# Nanobody designs against a DUF2007 domain-containing protein

The target is a DUF2007 domain-containing protein from Gammaproteobacteria.

Target sequence: MKPVYHPQNTIEAHLIRGMLAQQGIECVIQGEYLQGGLGELPMAGTLAVLVSENTFDSAREIIASYEQSLLA

Starting nanobody, numbered sequentially along the chain: QVQLQESGGGLVQPGGSLRLSCAASGSIFIPDLMGWYRQVPGKERELVATITSDGTTYFADSARGRFTISRGNAKNTVYLQMNNLKPEDTAVYYCWSWSAEDDPGMTWGQGTQVTVSS

Here is the predicted structure of the unmutated complex.
């Protein structure tokens, strides 16, 4: 699993997950409510979206397009 | 590609309600994701709400419990029902849409002003 994006908050994390899911790319949101980590507190500055290495490039392309739209 | 037209903004007193509308046009496809941002002058844009084509919704903490998001019958329209409005909700509200089939995938509207003032 490899970090592809660091969202500012949980709604952005879920927006990214929704975009990736529409392309069949599964992801994990680290730092929100981790299942592999016990008792992790949600900390906005530590959120990360993780994808498999096999899907990283595809995920990055979608996220890069999203990031470009933010600069408009 | 897709063009977005917002409406429904205006001036309202604290505790009041407004319903914002946004219609996607210029394409016959249905966006995969739609939602709303808002921006207070001098601050960064804040995601408010998102809705998927199957109706799953997500809200910013500041909006949860007070705002509802829904999609219209053709799923190319999104509505933001804002209740119990507070002065802190004063902002320009931008509709956005996203579709995996578009190039670029993300589209923004021009914004509609919401002012909550006593």
């Amino acid at each position: 699993m490899k970090p592809v994006y660091h969202p500012q908050n949980t709604i952005e994390a879920h927006l990214i997950r929704g975009m990736l899911a529409q392309q069949g790319i599964e992801c994990v949101i680290q730092g929100e409510y981790l299942q592999g980590g016990l008792g992790e507190l949600p900390m906005a500055g530590t959120l990360a979206v993780l994808v498999s290495e096999n899907t990283f490039d595809s995920a990055r392309e979608i996220i890069a397009s999203y990031e470009q739209s933010l600069l408009a | 590609q897709v063009q977005l037209q917002e409406s429904g903004g205006g001036l309202v007193q604290p505790g009041g309600s407004l319903r914002l509308s946004c219609a996607a046009s210029g394409s016959i496809f249905i966006p995969d994701l739609m939602g709303w941002y808002r921006q207070v002058p001098g601050k960064e844009r804040e995601l408010v709400a998102t809705i998927t084509s199957d109706g799953t919704t997500y809200f910013a903490d500041s909006a949860r419990g007070r705002f509802t998001i829904s999609r219209g019958n053709a799923k190319n329209t999104v509505y933001l029902q804002m209740n119990n409005l507070k002065p802190e909700d004063t902002a320009v509200y931008y509709c956005w849409s996203w579709s995996a089939e578009d190039d670029p995938g993300m589209t923004w509207g021009q914004g509609t002003q919401v002012t909550v003032s006593s």

All structures and effects on binding described here are computed predictions, not measurements.

## Design 1: Trp98 to Tyr, Met106 to Asn

Replacing the binder's Trp98 with Tyr and Met106 with Asn, both in CDR3, is computed to be strongly unfavorable against the baseline (the best design so far, here the starting nanobody). Both original side chains rest on the target's helical Met19, with Trp98 also reaching Gln22 and Met106 reaching Tyr66. The variant has no reliable pose. Lost nonpolar surface is a plausible cause, though the two replacements cannot be separated.

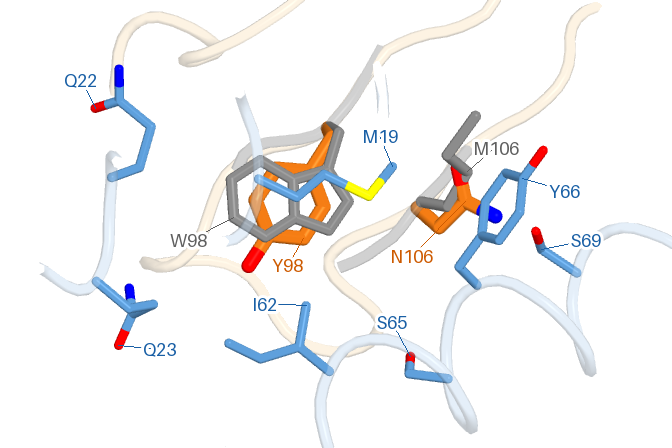
Trp98 to Tyr and Met106 to Asn, overlaid on the baseline pose near target Met19, Gln22 and Tyr66, with old side chains gray, new ones orange and target residues blue. Dashes in these pictures mark polar contacts in a single prediction; the discussion ignores those that don't recur across predictions.

## Design 2: Phe59 to Ile, Ala100 to Thr

Phe59 to Ile in CDR2, with Ala100 to Thr in CDR3, is computed to be neutral. Either residue at 59 only grazes target Ile11. Thr100 adds target Gln22 to alanine's contact with Gln23. Elsewhere, binder Asp32 and Tyr58 gain hydrogen bonds while Trp98 and Met106 lose some packing, so the changes may cancel. The baseline stays.

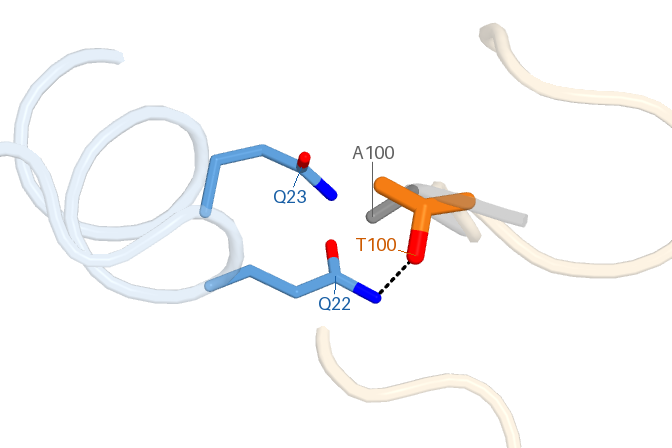
Ala100 to Thr beside target Gln22 and Gln23.

## Design 3: Asp32 to Glu, Tyr58 to Phe

No appreciable change is computed for Asp32 to Glu in CDR1 with Tyr58 to Phe in CDR2. The longer acid still lies against target Gln22, and the ring still meets target His14, although binder Met106 slips off target Met19. The tyrosine hydroxyl appears dispensable here. Neither replacement is kept.

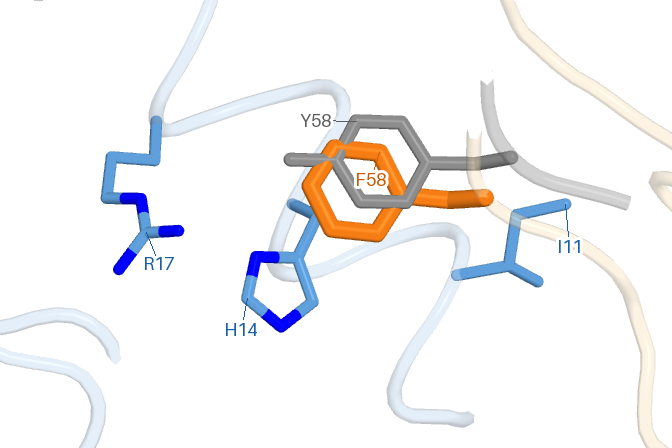
Tyr58 to Phe near target Ile11, His14 and Arg17.

## Design 4: Tyr58 to Asn, Gly105 to Asn

Tyr58 to Asn, paired with Gly105 to Asn in CDR3, is also computed to be neutral. Asn58 maintains contact with target His14, suggesting that an aromatic ring is optional, and position 105 still just brushes target Ser65. Binder Leu33 and Met106 lose their packing on target Met19 without an evident net cost. The baseline is unchanged.

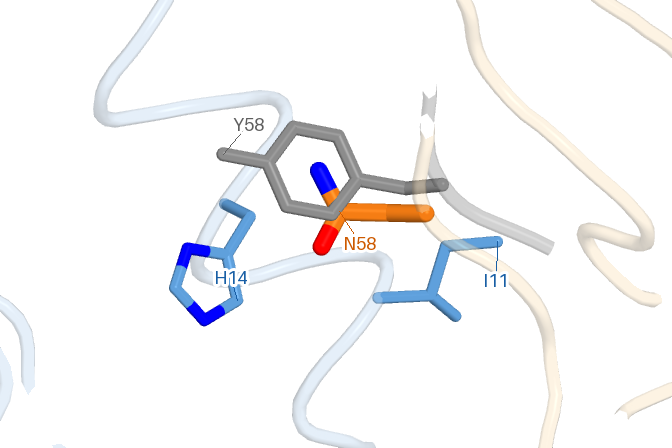
Tyr58 to Asn near target Ile11 and His14.

## Design 5: Pro104 to Arg

On its own, Pro104 to Arg in CDR3 is computed to make little difference. Both residues skim target Ser65, so the long, charged side chain seems to find no useful partner. Proline stays.

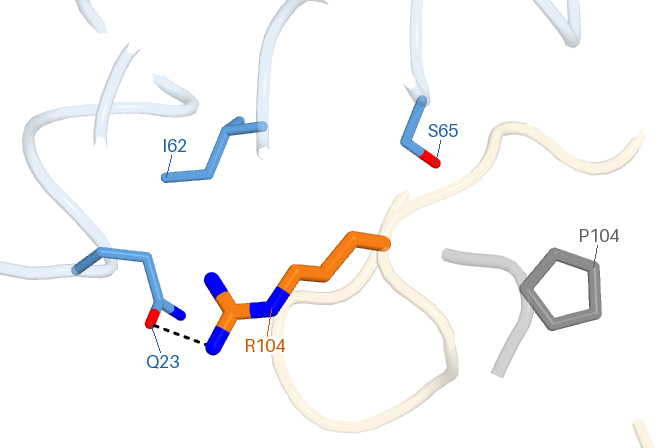
Pro104 to Arg near target Gln23, Ile62 and Ser65, with the old binder overlaid on the new pose.

## Design 6: Leu33 to Phe, Trp98 to Tyr

Combining Leu33 to Phe in CDR1 with Trp98 to Tyr is computed to be unfavorable. Both original residues press on target Met19, and the variant's placement is too uncertain to assign new contacts. Tyr98 has now appeared in two poorer designs, hinting that its smaller ring cannot stand in for tryptophan, though Phe33 may also contribute.

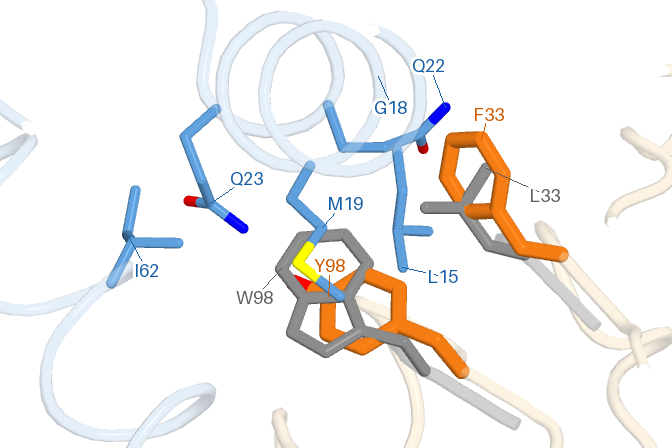
Leu33 to Phe and Trp98 to Tyr around target Leu15, Gly18, Met19 and Gln22.

## Design 7: Phe59 to Tyr, Met106 to Lys

A strongly unfavorable effect is computed for Phe59 to Tyr with Met106 to Lys. No dependable pose emerges. Phe59 hardly reaches target Ile11, whereas Met106 lies against target Met19 and Tyr66. A charge on that nonpolar patch, where it would be costly to shed water, is the likelier explanation.

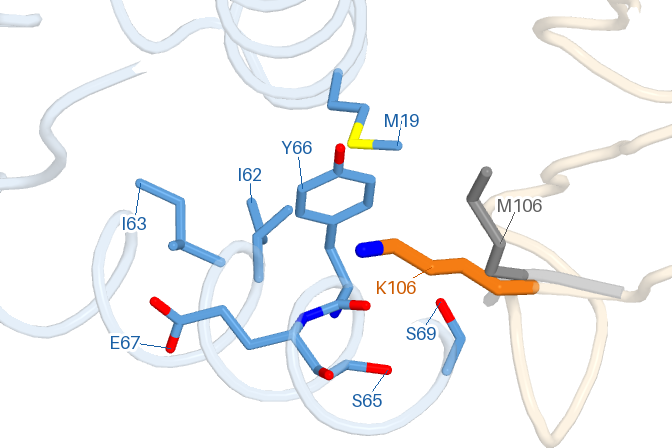
Met106 to Lys, overlaid on the baseline pose near target Met19, Tyr66 and Ser69.

## Design 8: Leu33 to Ile, Asp103 to Ser

Leu33 to Ile, together with Asp103 to Ser in CDR3, is computed to be favorable. Leucine packed only on target Met19, while isoleucine spans Leu15, Gly18 and Met19. Glycine leaves a shallow hollow on a helix, which isoleucine's branched shape may suit. Position 103 has no persistent target contact before or after, but its share in the gain is untested. Both replacements enter the baseline.

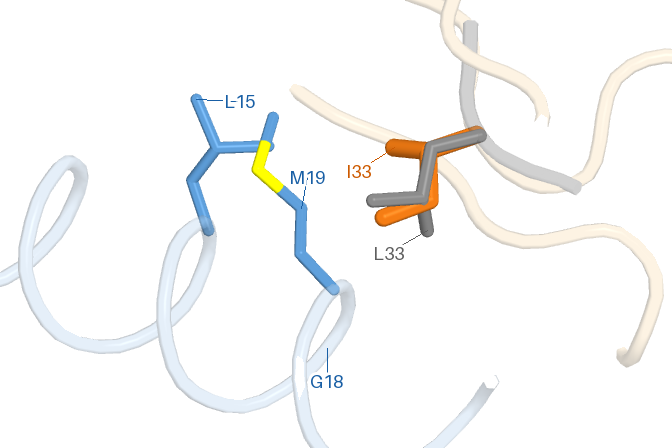
Leu33 to Ile against target Leu15, Gly18 and Met19.

## Design 9: Thr50 to Ala, Tyr58 to Leu

In CDR2, Thr50 to Ala plus Tyr58 to Leu is computed to be unfavorable. Thr50 packed on target Ile11, while alanine only grazes Leu15. Leu58 contacts target Ile11, His14 and Leu15 but lacks the hydrogen bond to His14 that Tyr58 makes in this baseline. A new bond from binder Tyr37 to target Tyr66 does not compensate. Since earlier designs tolerated changes at 58, the lost threonine packing may matter more.

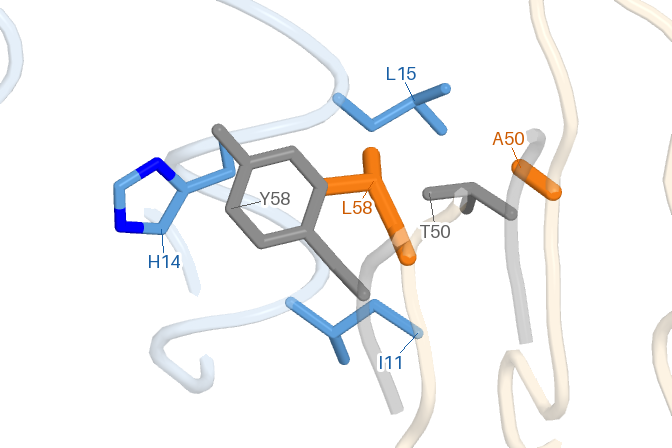
Thr50 to Ala and Tyr58 to Leu near target Ile11, His14 and Leu15.

## Design 10: Ile33 to Val, Trp98 to Gln

The pairing of Ile33 to Val and Trp98 to Gln is computed to be strongly unfavorable. The baseline residues together cover target Leu15, Gly18, Met19 and Gln22, and the variant cannot be placed reliably. Shrinking both side chains, and making one polar, probably strips too much cover from this helix.

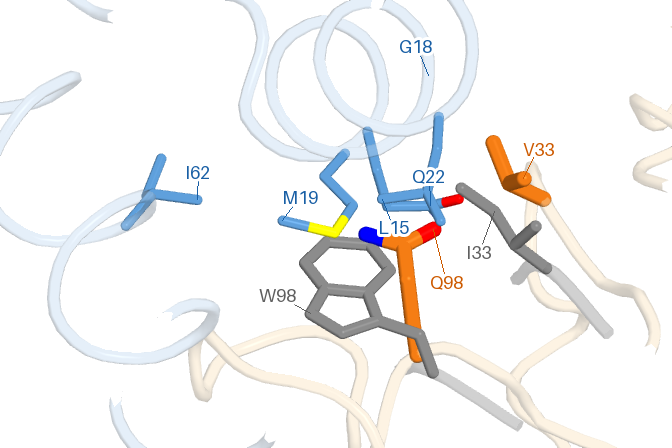
Ile33 to Val and Trp98 to Gln near target Leu15, Gly18, Met19 and Gln22.

## Design 11: Pro31 to Leu, Trp96 to Phe

Pro31 to Leu in CDR1, with Trp96 to Phe in CDR3, is computed to be favorable. Position 31 forms no lasting target contact in either design, and Phe96 packs on target Leu15 as tryptophan did. Binder Tyr37, in the framework, gains a hydrogen bond to target Tyr66, and binder Tyr58 gains packing on target Ile11. The smaller ring may let the surfaces settle together, although removing proline could also reshape CDR1. Both replacements are carried forward.

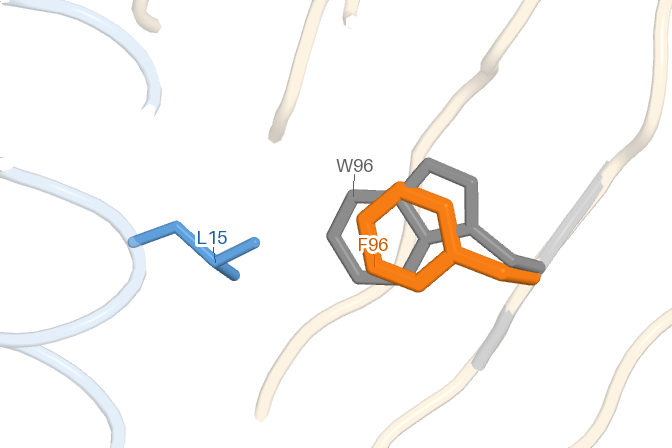
Trp96 to Phe against target Leu15.

## Design 12: Ile33 to Val, Phe59 to Glu

The computed effect of Ile33 to Val with Phe59 to Glu is unfavorable. Valine, one carbon smaller, keeps target Leu15 but loses Gly18 and Met19. Position 59 remains at the fringe of target Ile11, and binder Pro104 loses a backbone hydrogen bond to target Ser65. Reduced coverage at 33 fits the result, though the new charge could contribute.

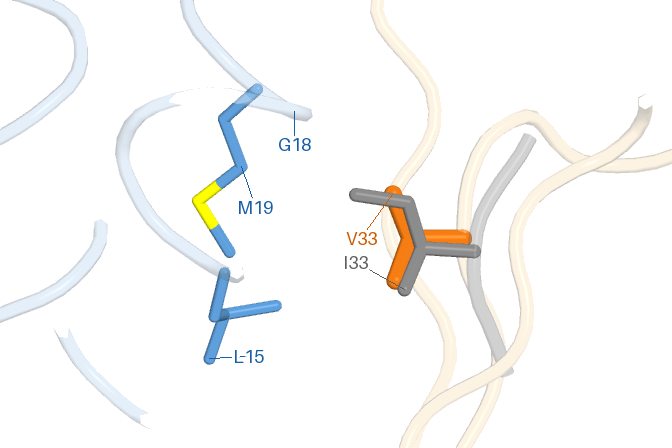
Ile33 to Val near target Leu15, Gly18 and Met19.

## Design 13: Phe59 to Asn, Ala100 to Arg

Changing Phe59 to Asn and Ala100 to Arg is computed to be unfavorable. Ala100 only brushes target Gln22 and Gln23 in this baseline, whereas arginine packs on Gln22 and hydrogen bonds to its backbone. Position 59 stays marginal, but binder Thr50 loses its packing on target Ile11. An added bond at the rim may not repay that loss.

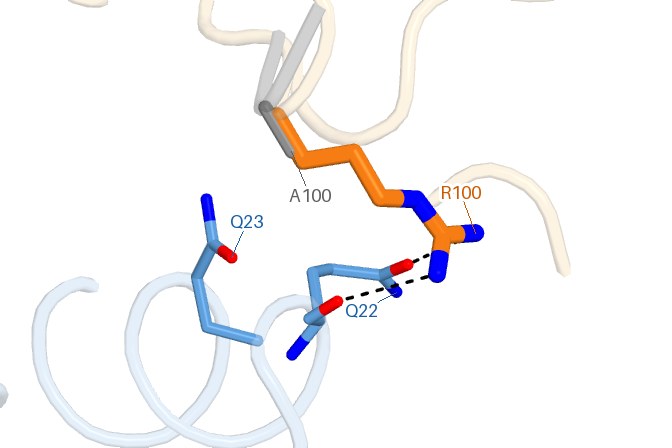
Ala100 to Arg beside target Gln22 and Gln23.

## Design 14: Pro104 to Arg

Applied to the current baseline, Pro104 to Arg is again computed to be neutral. The backbone hydrogen bond to target Ser65 gives way to a glancing contact, suggesting that this bond contributes little. Proline is retained.

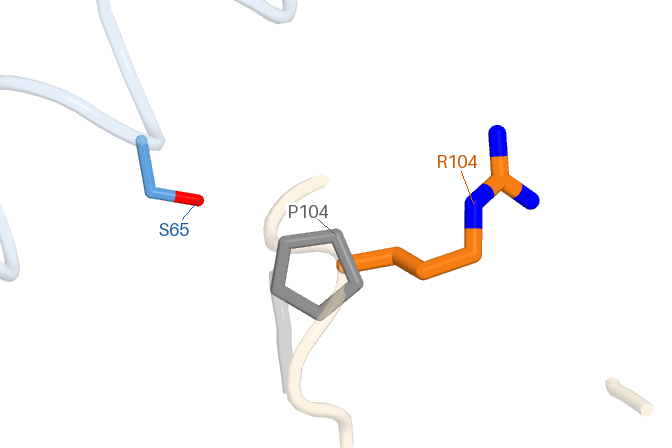
Pro104 to Arg beside target Ser65.

## Design 15: Trp98 to Glu

Trp98 to Glu alone is computed to be strongly unfavorable. Tryptophan lay across target Met19 and Gln22, and with glutamate no credible pose is found. This single replacement isolates position 98. Together with the Tyr and Gln variants, it suggests that the site needs a broad, largely nonpolar ring.

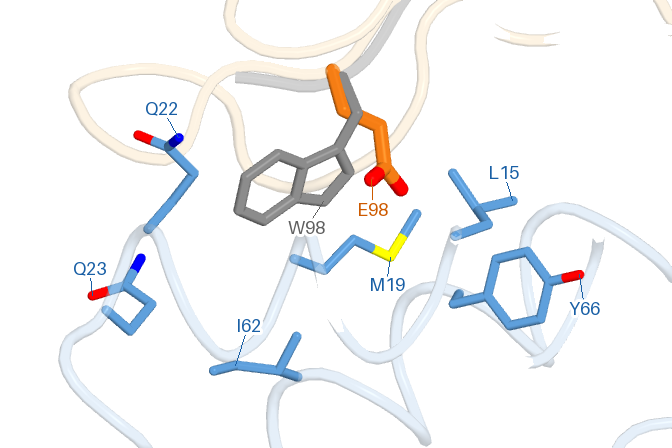
Trp98 to Glu, overlaid on the baseline pose near target Leu15, Met19 and Gln22.

## Design 16: Met106 to Leu

The single replacement Met106 to Leu is computed to be favorable. Methionine packed on target Met19, Tyr66 and Ser69. Leucine keeps the first two contacts and forms a backbone hydrogen bond to Ser69, while binder Pro104 loses its bond to target Ser65. Leucine is similarly nonpolar but less flexible, which may seat the loop better. Leu106 joins the baseline.

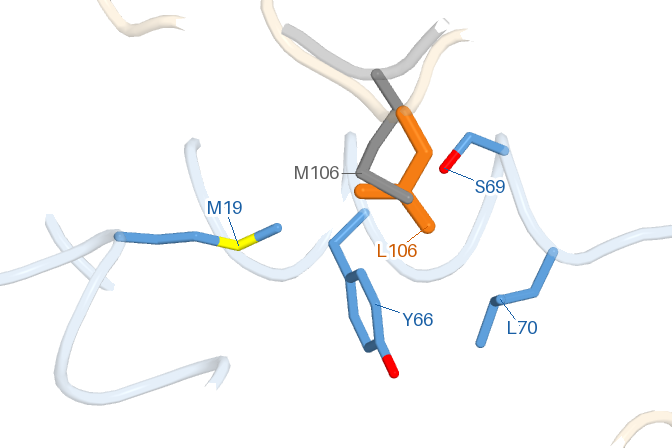
Met106 to Leu near target Met19, Tyr66, Ser69 and Leu70.

## Design 17: Pro104 to Ser, Leu106 to Asp

For Pro104 to Ser with Leu106 to Asp, the computed effect is strongly unfavorable. Ser104 makes a backbone hydrogen bond to target Ser65, where proline made only light contact, and Asp106 bonds to target Ser69. However, leucine's packing on target Met19 and Tyr66 disappears, as does the bond from binder Trp108 to the backbone of target Ser69. As with Asn and Lys, a polar side chain at 106 seems a poor substitute for nonpolar packing.

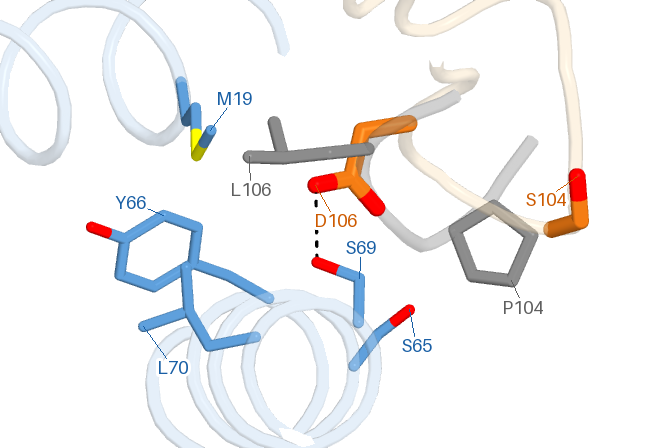
Leu106 to Asp and Pro104 to Ser near target Met19, Ser65, Tyr66 and Ser69.

## Design 18: Phe59 to Leu, Leu106 to Phe

Phe59 to Leu alongside Leu106 to Phe is computed to be unfavorable. Position 59 still scarcely reaches target Ile11. Phe106 packs on target Met19, Tyr66 and Ser69 but loses the backbone hydrogen bond to Ser69. The ring may be too bulky to preserve the loop's position, though an effect from Leu59 is not excluded.

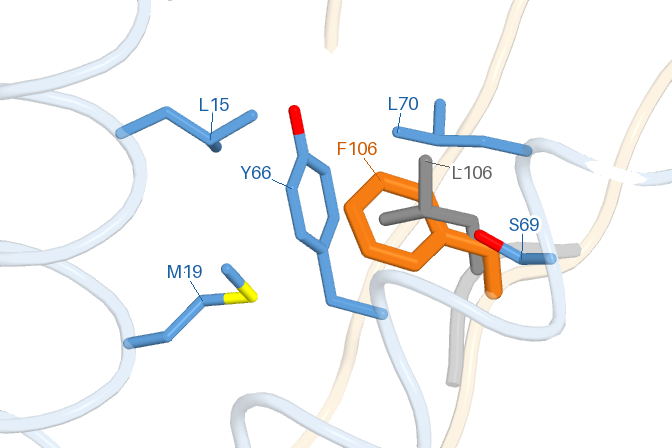
Leu106 to Phe near target Met19, Tyr66 and Ser69.

## The final design and what the target favors

Design 16 is the best overall, carrying Pro31 to Leu, Leu33 to Ile, Trp96 to Phe, Asp103 to Ser and Met106 to Leu. It is computed to be far more favorable than the start, with moderate confidence in the modelled interface.

Final nanobody: QVQLQESGGGLVQPGGSLRLSCAASGSIFILDIMGWYRQVPGKERELVATITSDGTTYFADSARGRFTISRGNAKNTVYLQMNNLKPEDTAVYYCFSWSAEDSPGLTWGQGTQVTVSS

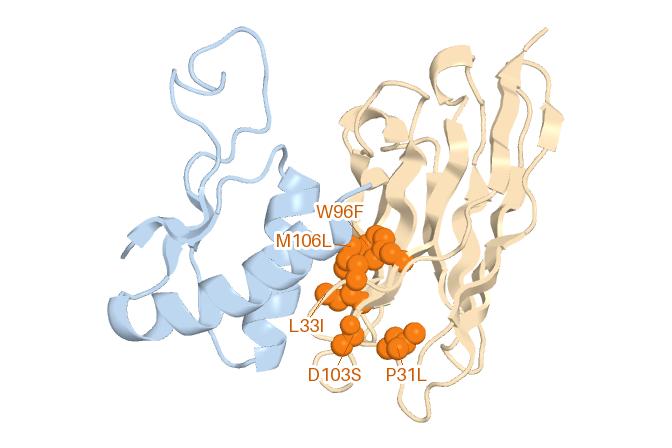
The whole final complex, with the target pale blue, the binder pale orange and side chains that differ from the start as orange spheres.

The predictions favor close nonpolar cover of the target's helical surface around Leu15, Met19 and Tyr66. The clearest binder preferences are Trp98 across target Met19 and Gln22, and the medium-sized, aliphatic Leu106 against Met19 and Tyr66. Branched Ile33 over target Gly18 and aromatic Phe96 on target Leu15 also appear suitable, although each arrived with a second replacement.

Binder Leu47, Thr50 and Tyr58 cover the region around target Ile11, with some latitude at 58. Framework Tyr37 and Trp108 hydrogen bond to target Tyr66 and the Ser69 backbone, respectively, and both pack on Leu70. Leu47, Tyr37 and Trp108 were never varied, so their importance is inferred from contacts alone.

The predictions argue against replacing Trp98 with smaller or polar residues, placing polar or charged side chains at 106 and, less firmly, enlarging 106 or shrinking 33 or 50. Changes at peripheral binder positions 59, 100, 104 and 105 bring no computed gain, and extra hydrogen bonds at the rim do not appear to make up for lost central packing.